User: The target is a plant cytochrome c oxidase copper chaperone, possibly just one domain of it: MSTSQGTSSVTQAASTQESKPKKKICCACPDTKRLRDECIVEHGPEHCGKWIEAHLRCLRSEGFNV
The starting binder is a nanobody: QVQLVESGGGLVQAGGSLRLSCAASGSISMFRPDGWYRQAPGKQREVVATSGFDGSTDYADSVKGRFTISRDNDKNTVDLQMNNLKPEDTADYYCRALDIKPFEDDEYYWGQGTQVTVSS

Folding the sequences together gives this model.
């Protein structure tokens, strides 16, 4: 848990109303997160834009205001 | 430790223009400003414009055609050009940056906010 001090994962800004995500953001969209993370480790973030955006889109579909 | 510095807000008459700028401190290639958000009093924060890592741009419907997001890779900045401002654009504007942490929890960073007030 490298972001343990004061990480804002639970205080995501700009939540859109009472609509509650069914999962915590750390645990949502595991497939896109894995694909993004594997790409970043192998190629660096500058080469993984499509996976970065795919994960963000998945999180948005889960109700996170990202 | 990344810090976001926003500038460019202020008071402007309806129909006027402002340009917001957000700079991230440090040379962090995977950590850069990726969007502008705003929050009006009594409302939830909403996305205004994003500049995706894949080169895409996206805008809220209420600002399309009036606002333009642009990025300067050399300065690690993201700017928001706001034209034809309306009183409904009055809000605190926040720059957001995403700190992607492979196989860990991502972190989201927000700037301090810059106030934009559009008088009618």
């Amino acid at each position: 848990m490298s972001t343990s001090q004061g990480t804002s994962s639970v205080t995501q800004a700009a939540s859109t109303q009472e609509s509650k995500p069914k999962k915590k953001i750390c645990c949502a969209c595991p497939d896109t997160k894995r694909l993004r993370d594997e790409c970043i480790v192998e190629h660096g973030p500058e080469h993984c834009g499509k996976w970065i955006e795919a994960h963000l889109r998945c999180l948005r579909s889960e109700g996170f205001n990202v | 430790q990344v810090q976001l510095v926003e500038s460019g807000g202020g008071l402007v008459q309806a129909g006027g223009s402002l340009r917001l700028s957000c700079a991230a401190s440090g040379s962090i290639s995977m950590f850069r400003p990726d969007g502008w958000y705003r929050q009006a009093p009594g409302k939830q924060r909403e996305v205004v414009a994003t500049s995706g890592f894949d080169g895409s741009t996206d805008y809220a419907d209420s600002v399309k055609g009036r606002f333009t997001i642009s990025r300067d890779n050399d300065k690690n900045t993201v700017d928001l050009q706001m034209n034809n401002l309306k009183p409904e654009d009055t809000a605190d504007y926040y720059c957001r940056a995403l700190d992607i942490k492979p196989f860990e929890d991502d972190e989201y960073y927000w700037g301090q906010g810059t106030q934009v007030t559009v008088s009618s």
Where do they meet?

Model: On a mostly helical surface of the target, with hydrophobic Ile25, Ile40, Pro45, Ile52, Leu56 and Val66 among charged residues such as Lys33, Arg36, Asp37 and Glu53. The nanobody's CDR3 loop supplies most contacts, helped by CDR1 and CDR2. Numbering is sequential along each chain, not an antibody scheme. All structures and binding changes here are computed predictions, not observations.

User: Do S29F, I100T and Y108H together disrupt association with the target?

Model: Yes, predicted association is disrupted, so the starting design remains the current lead. In CDR3, Ile100 lies against the target's Arg36, Ile40 and Ile52, and Tyr108 against its Ile25 and Val66. Smaller, polar replacements may cover these poorly, but the variant cannot be placed reliably.

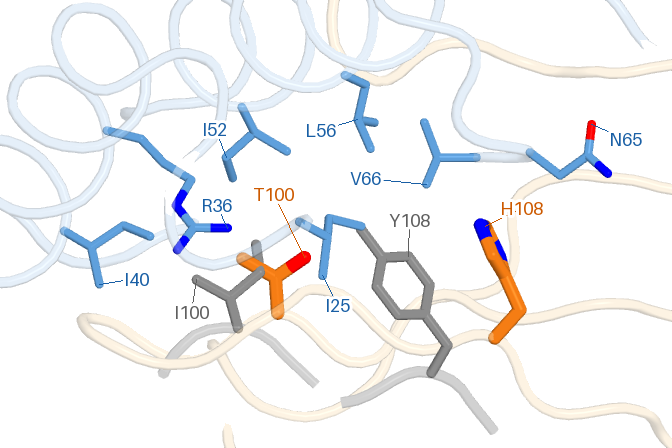
I100T and Y108H near target Ile25, Ile40, Ile52 and Val66, with old side chains gray, new ones orange and target residues blue. Dashes in these pictures mark polar contacts in a single prediction; a bond that most other predictions lack is treated as absent in the text.

User: Could F53W, I100P and E104R cost the binder some grip?

Model: No, the predicted grip stays about the same, and the lead stands. Trp53 in CDR2 still touches the target's Ile52, while Pro100 loses it. Arg104 keeps the backbone hydrogen bond to target Lys33, which may explain why reversing that charge is tolerated.

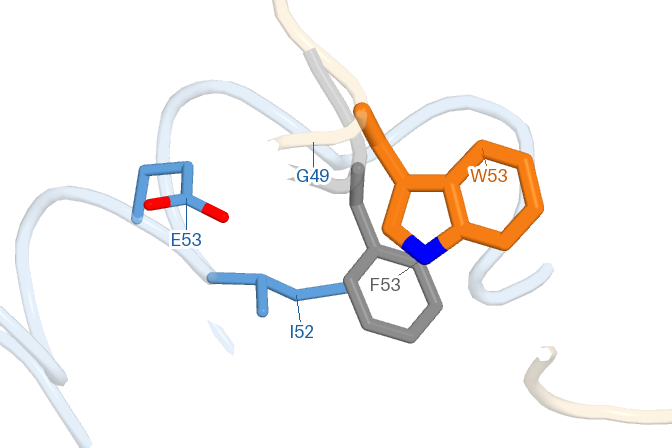
F53W beside target Gly49, Ile52 and Glu53.

User: After M30F, L98I and E104G, does it bind more or less avidly?

Model: More avidly, the model suggests, and this becomes the current lead. In CDR1, Met30 touches the target's Pro45, whereas Phe30 spans Pro45 and Ile52, plausibly burying more hydrophobic surface. Ile98 lets go of target Leu56, but the binder shifts and its Phe53 picks up that contact. Gly104 keeps the backbone bond.

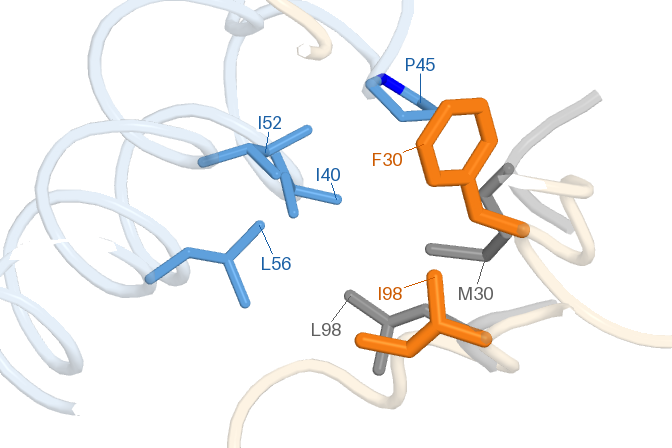
M30F and L98I with target Pro45, Ile52 and Leu56.

User: Is the F30Y, F53E, G104Y variant an improvement or a regression?

Model: A predicted regression, so it is dropped. Tyr30 and Tyr104 preserve the earlier contacts, but Glu53 loses the target's Ile52 and Leu56. Replacing a ring with a carboxylate on that hydrophobic patch, near the target's own Glu53, is the likeliest cost.

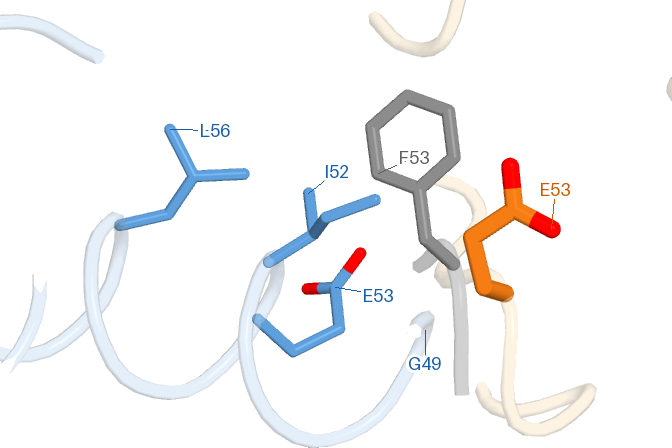
F53E facing target Ile52, Glu53 and Leu56.

User: F103G, D106P and Y108V: good idea or bad idea for binding?

Model: Good idea: computed affinity rises, making this the current lead. Gly103 gives up side-chain contacts with the target's Asp37, Glu38 and Val41, and Val108 stays on its Val66. The binder resettles, and position 106 trades a salt bridge to target Arg36 for proline contacts with Leu56 and Leu59. That hydrophobic fit may be the gain, though no mutation is tested alone.

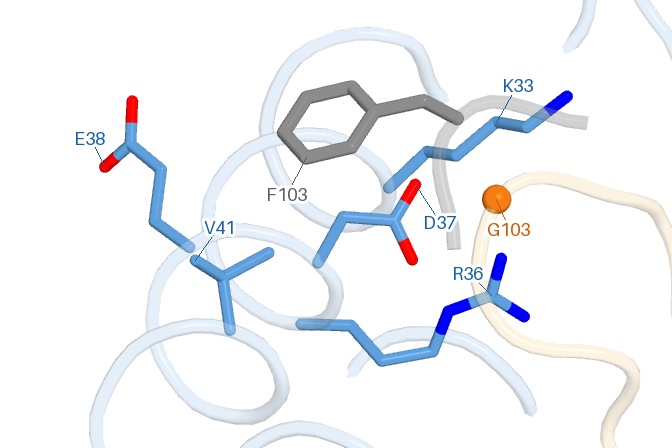
F103G next to target Asp37, Glu38 and Val41.

User: Do D54R and P106W disrupt association?

Model: Yes, modelled association suffers, and the lead is unchanged. The binder docks differently: Arg54 forfeits Asp54's salt bridge to the target's Arg57, and Trp106 leaves Leu56 and Leu59 for the target's Ile40, Pro45 and Ile52 region. Charge reversal and added bulk could each upset the earlier arrangement.

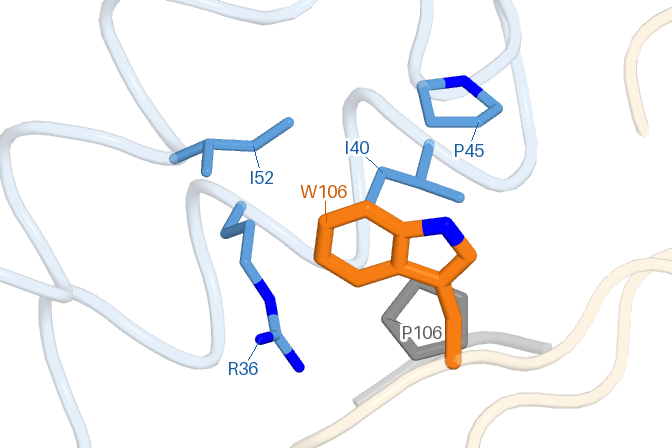
P106W with target Arg36, Ile40, Pro45 and Ile52, the old binder overlaid on the new pose.

User: Could F30V, I98Y and G104Y loosen the grip?

Model: Yes, the predicted grip loosens sharply, so none is kept. Val30 holds the target's Pro45 but loses Glu46 and Ile52, probably because it is too short. Tyr98 adds hydrogen bonds to target Arg60 and the Val66 backbone, while the binder's Arg96 loses its own bond to Val66.

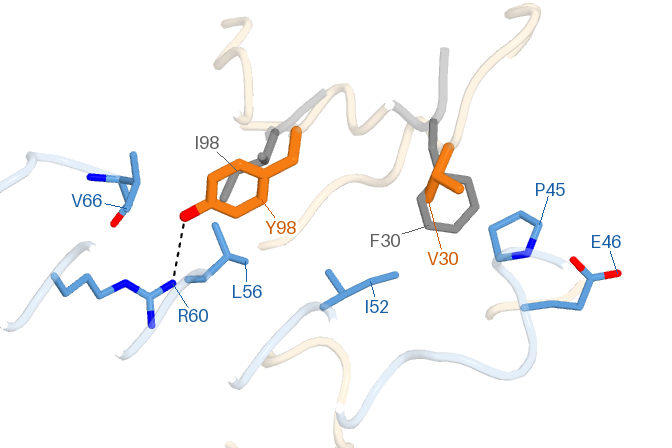
I98Y and F30V among target Pro45, Ile52, Arg60 and Val66.

User: With F30K, P102H and D105S, is binding more or less avid?

Model: Far less avid, by prediction, and the lead stays. No dependable structure emerges, but Lys30 would put charge on a hydrophobic patch, His102 would alter a contact with target Ile40, and Ser105 cannot make Asp105's salt bridge to target Lys33.

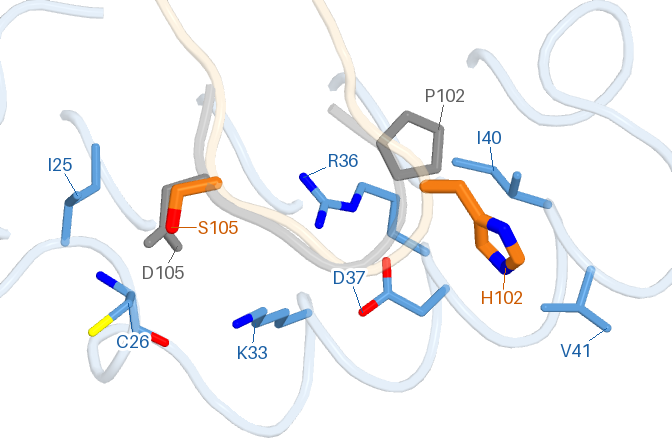
D105S and P102H near target Ile25, Cys26, Lys33 and Ile40.

User: Does the I28P, S29Y design improve on the current lead or regress?

Model: It is a large predicted improvement and takes over as the current lead. Neither original CDR1 residue touches the target steadily. Tyr29 now rests against the target's Pro45 alongside the binder's Phe30, and aromatic rings pair well with proline. Pro28 has no lasting contact but may stiffen the loop. The binder shifts and sheds some contacts, including Pro102's with target Ile40.

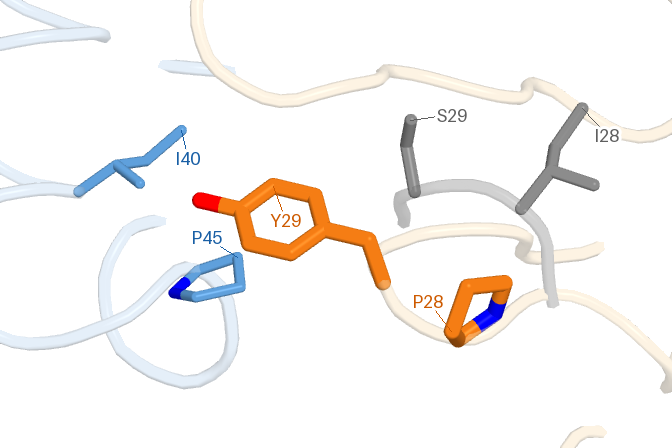
S29Y and I28P near target Ile40 and Pro45.

User: R32K with G103R: good or bad for binding?

Model: Neither, really. Predicted binding holds steady, and the lead is retained. Lys32 turns a glancing contact with the target's Glu46 into a salt bridge, while Arg103, like glycine, only skims the helix around target Asp37. An exposed ion pair may gain little over contact with water.

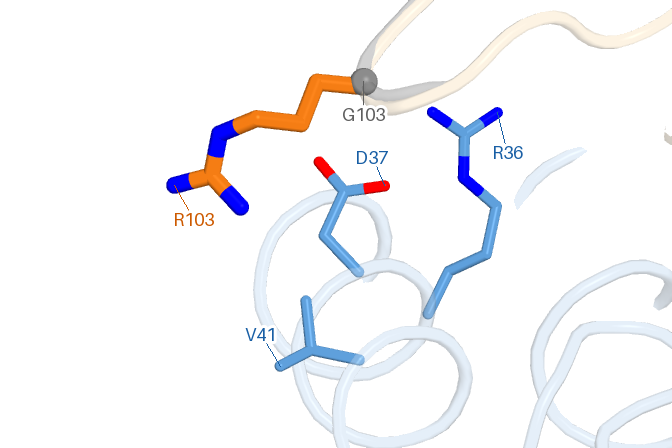
G103R beside target Arg36, Asp37 and Val41.

User: Do Y29T, R32M and F53Y disrupt association?

Model: Yes, severely in the model, so they are discarded. Thr29 loses the target's Pro45, and Met32 loses a faint contact with its Glu46. Tyr53 keeps phenylalanine's contacts. The missing ring at 29 is the clearest loss, though the others may contribute.

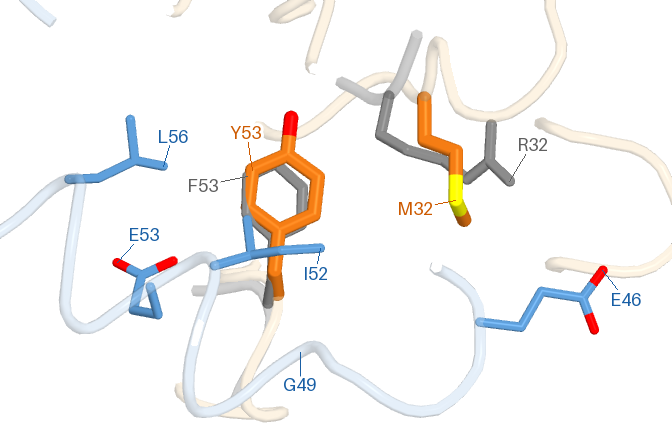
F53Y and R32M with target Glu46, Ile52 and Leu56.

User: Could F53N, S56W and G104Q cost some grip?

Model: Yes, the computed grip weakens greatly, and the lead holds. The binder's placement is uncertain. Asn53 would remove the ring covering target Ile52 and Leu56, and Trp56 would put bulk where serine hydrogen-bonds to target Arg57. Gln104 might also restrict a loop that glycine leaves flexible.

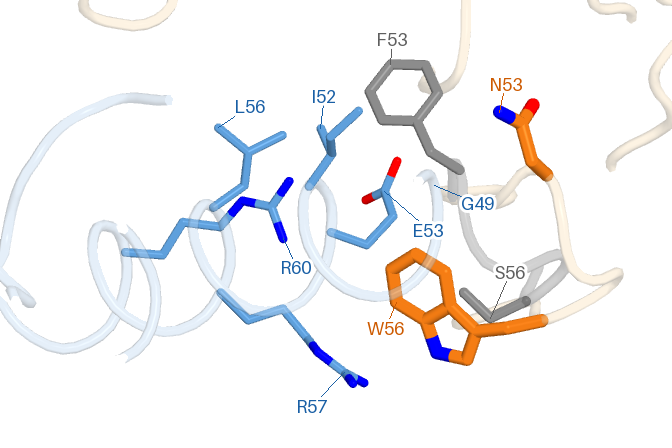
F53N and S56W near target Ile52, Leu56 and Arg57.

User: After F30W and I100W, does it bind more or less avidly?

Model: Much less avidly, the prediction says, so neither is carried forward. Trp30 keeps the target's Pro45 and Ile52, while Trp100 swaps light contacts with Arg36 and Ile52 for Ile40. The binder shifts, perhaps to accommodate the larger rings, but the contacts don't explain so large a loss.

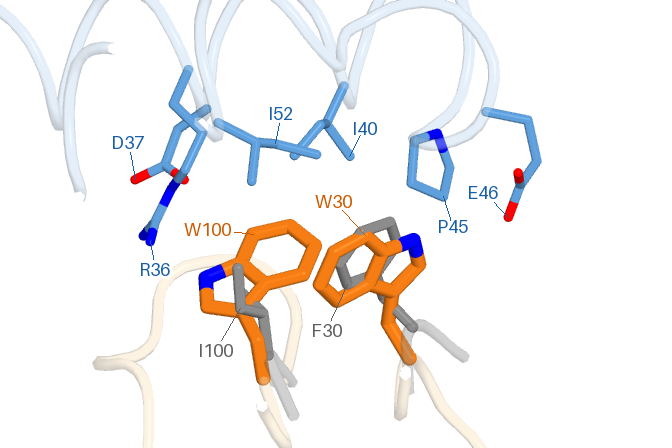
I100W and F30W around target Ile40, Pro45 and Ile52.

User: Is F30M with D105G an improvement or a regression?

Model: A large predicted regression, leaving the lead in place. Met30 still reaches the target's Pro45 and Ile52. Gly105, however, loses the salt bridge to target Lys33 and only brushes Ile25 and Cys26, which suggests that aspartate anchors this part of CDR3. The binder's Ser56 also loses target Arg57.

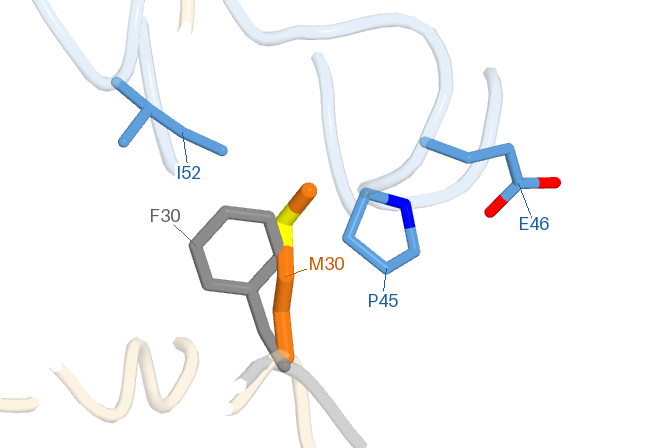
F30M against target Pro45, Glu46 and Ile52.

User: F53Y and D105A: good idea or bad idea?

Model: Bad idea: expected binding drops, and the lead stays. Tyr53 again reproduces phenylalanine's contacts. Ala105 keeps the target's Ile25 but loses Cys26 and the Lys33 salt bridge. That points toward the missing carboxylate, without clearing tyrosine's extra hydroxyl.

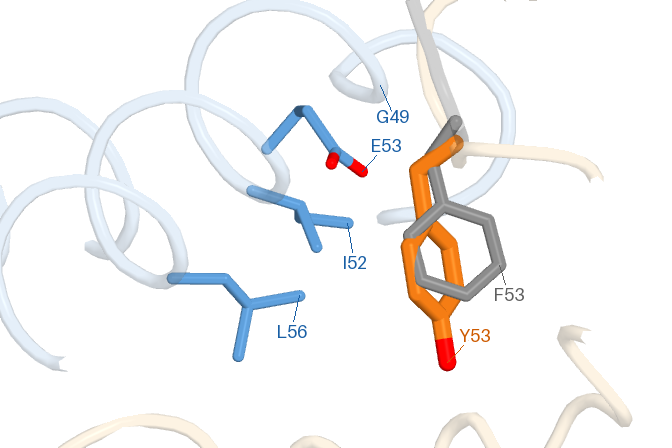
F53Y over target Gly49, Ile52, Glu53 and Leu56.

User: Do R96G and D105E disrupt association?

Model: Yes, predicted association is badly disrupted, so both are dropped. The model finds no trustworthy arrangement. In CDR3, Gly96 removes arginine's hydrogen bond to the target's Val66 backbone, along with a possible repulsion from its Arg60. Glu105 keeps the charge but may be too long to fit between target Ile25, Cys26 and Lys33.

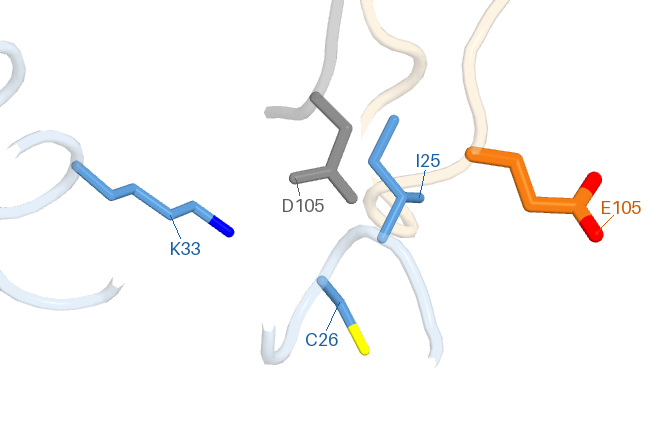
D105E near target Ile25, Cys26 and Lys33, the variant overlaid on the earlier design's pose.

User: Could G103F, G104E and P106D cost the binder its grip?

Model: Yes, the modelled grip loosens a great deal, and the lead is kept. These restore starting residues, and old contacts return: Phe103 with the target's Asp37 and Val41, Asp106 with its Arg36. But Pro106's contacts with target Leu56 and Leu59 vanish, as does Asp105's salt bridge to target Lys33. Those appear to be worth more.

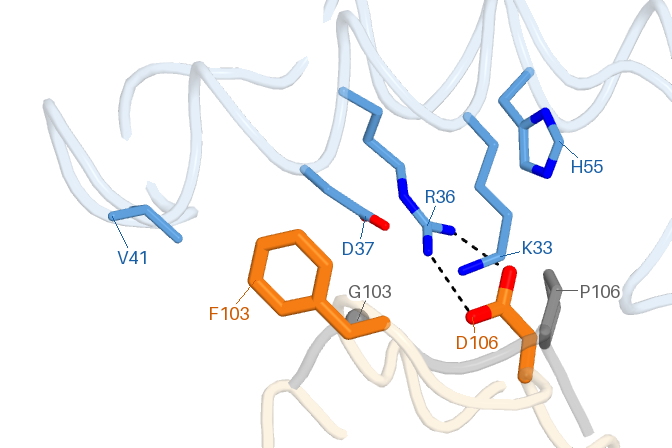
P106D and G103F with target Arg36, Asp37 and Val41, the old binder overlaid on the new pose.

User: With D54G and G103D, is binding more or less avid?

Model: Less avid, according to the model, so the lead stands. Gly54 removes a like-charge encounter with the target's Glu53, and CDR2 gains backbone hydrogen bonds to target Gly49 and Glu53. These apparently don't repay the lost salt bridge to target Arg57. Asp103 makes no steady contact, possibly repelled by target Asp37.

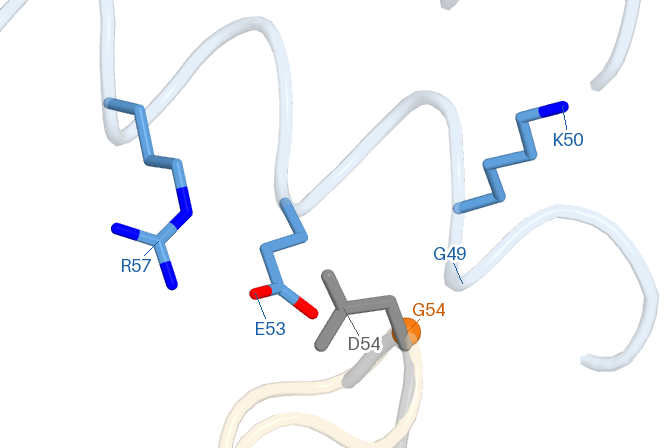
D54G beside target Gly49, Glu53 and Arg57.

User: Which design comes out best overall?

Model: The one carrying I28P, S29Y, M30F, L98I, F103G, E104G, D106P and Y108V. It is predicted to bind far better than the start, with a confidently modelled interface: QVQLVESGGGLVQAGGSLRLSCAASGSPYFFRPDGWYRQAPGKQREVVATSGFDGSTDYADSVKGRFTISRDNDKNTVDLQMNNLKPEDTADYYCRAIDIKPGGDPEVYWGQGTQVTVSS

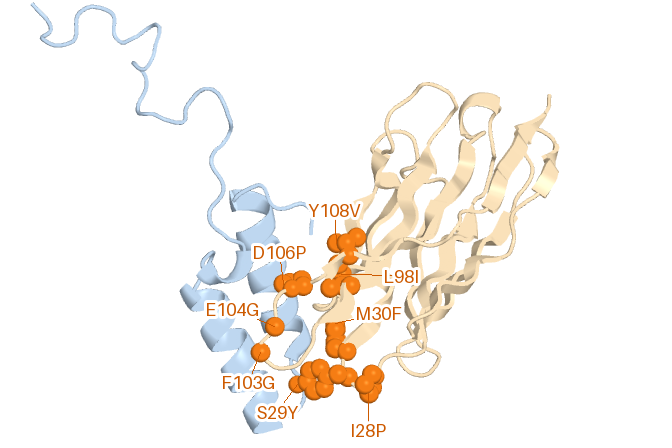
The final complex, with the target pale blue, the binder pale orange and side chains that differ from the start as orange spheres.

User: What does this target want from a binder?

Model: The predictions favor hydrophobic cover bordered by specific polar contacts, though mutations always come in groups, so each preference is an inference. Aromatic rings suit the target's Pro45, Ile52 and Leu56: Tyr29 on Pro45, Phe30 spanning Pro45 and Ile52, and Phe53 across Ile52 and Leu56. Phe29 appears only in a weaker design, so a ring there is no guarantee. In CDR3, compact Pro106 suits target Leu56 and Leu59, and Val108 suffices for target Val66.

Among polar contacts, the predictions favor Asp105 paired with target Lys33 and Asp54 with target Arg57, since every design replacing either fares worse. Ser56 bonding to target Arg57 and Arg96 to the Val66 backbone have thinner support. Glycine serves at binder position 104, which bonds through its backbone, and at 103, which makes little contact.

On the binder, the predictions argue against small or charged residues at 30 and 53, tryptophan at 100 or 106, and giving up hydrophobic contact at 106 for a salt bridge.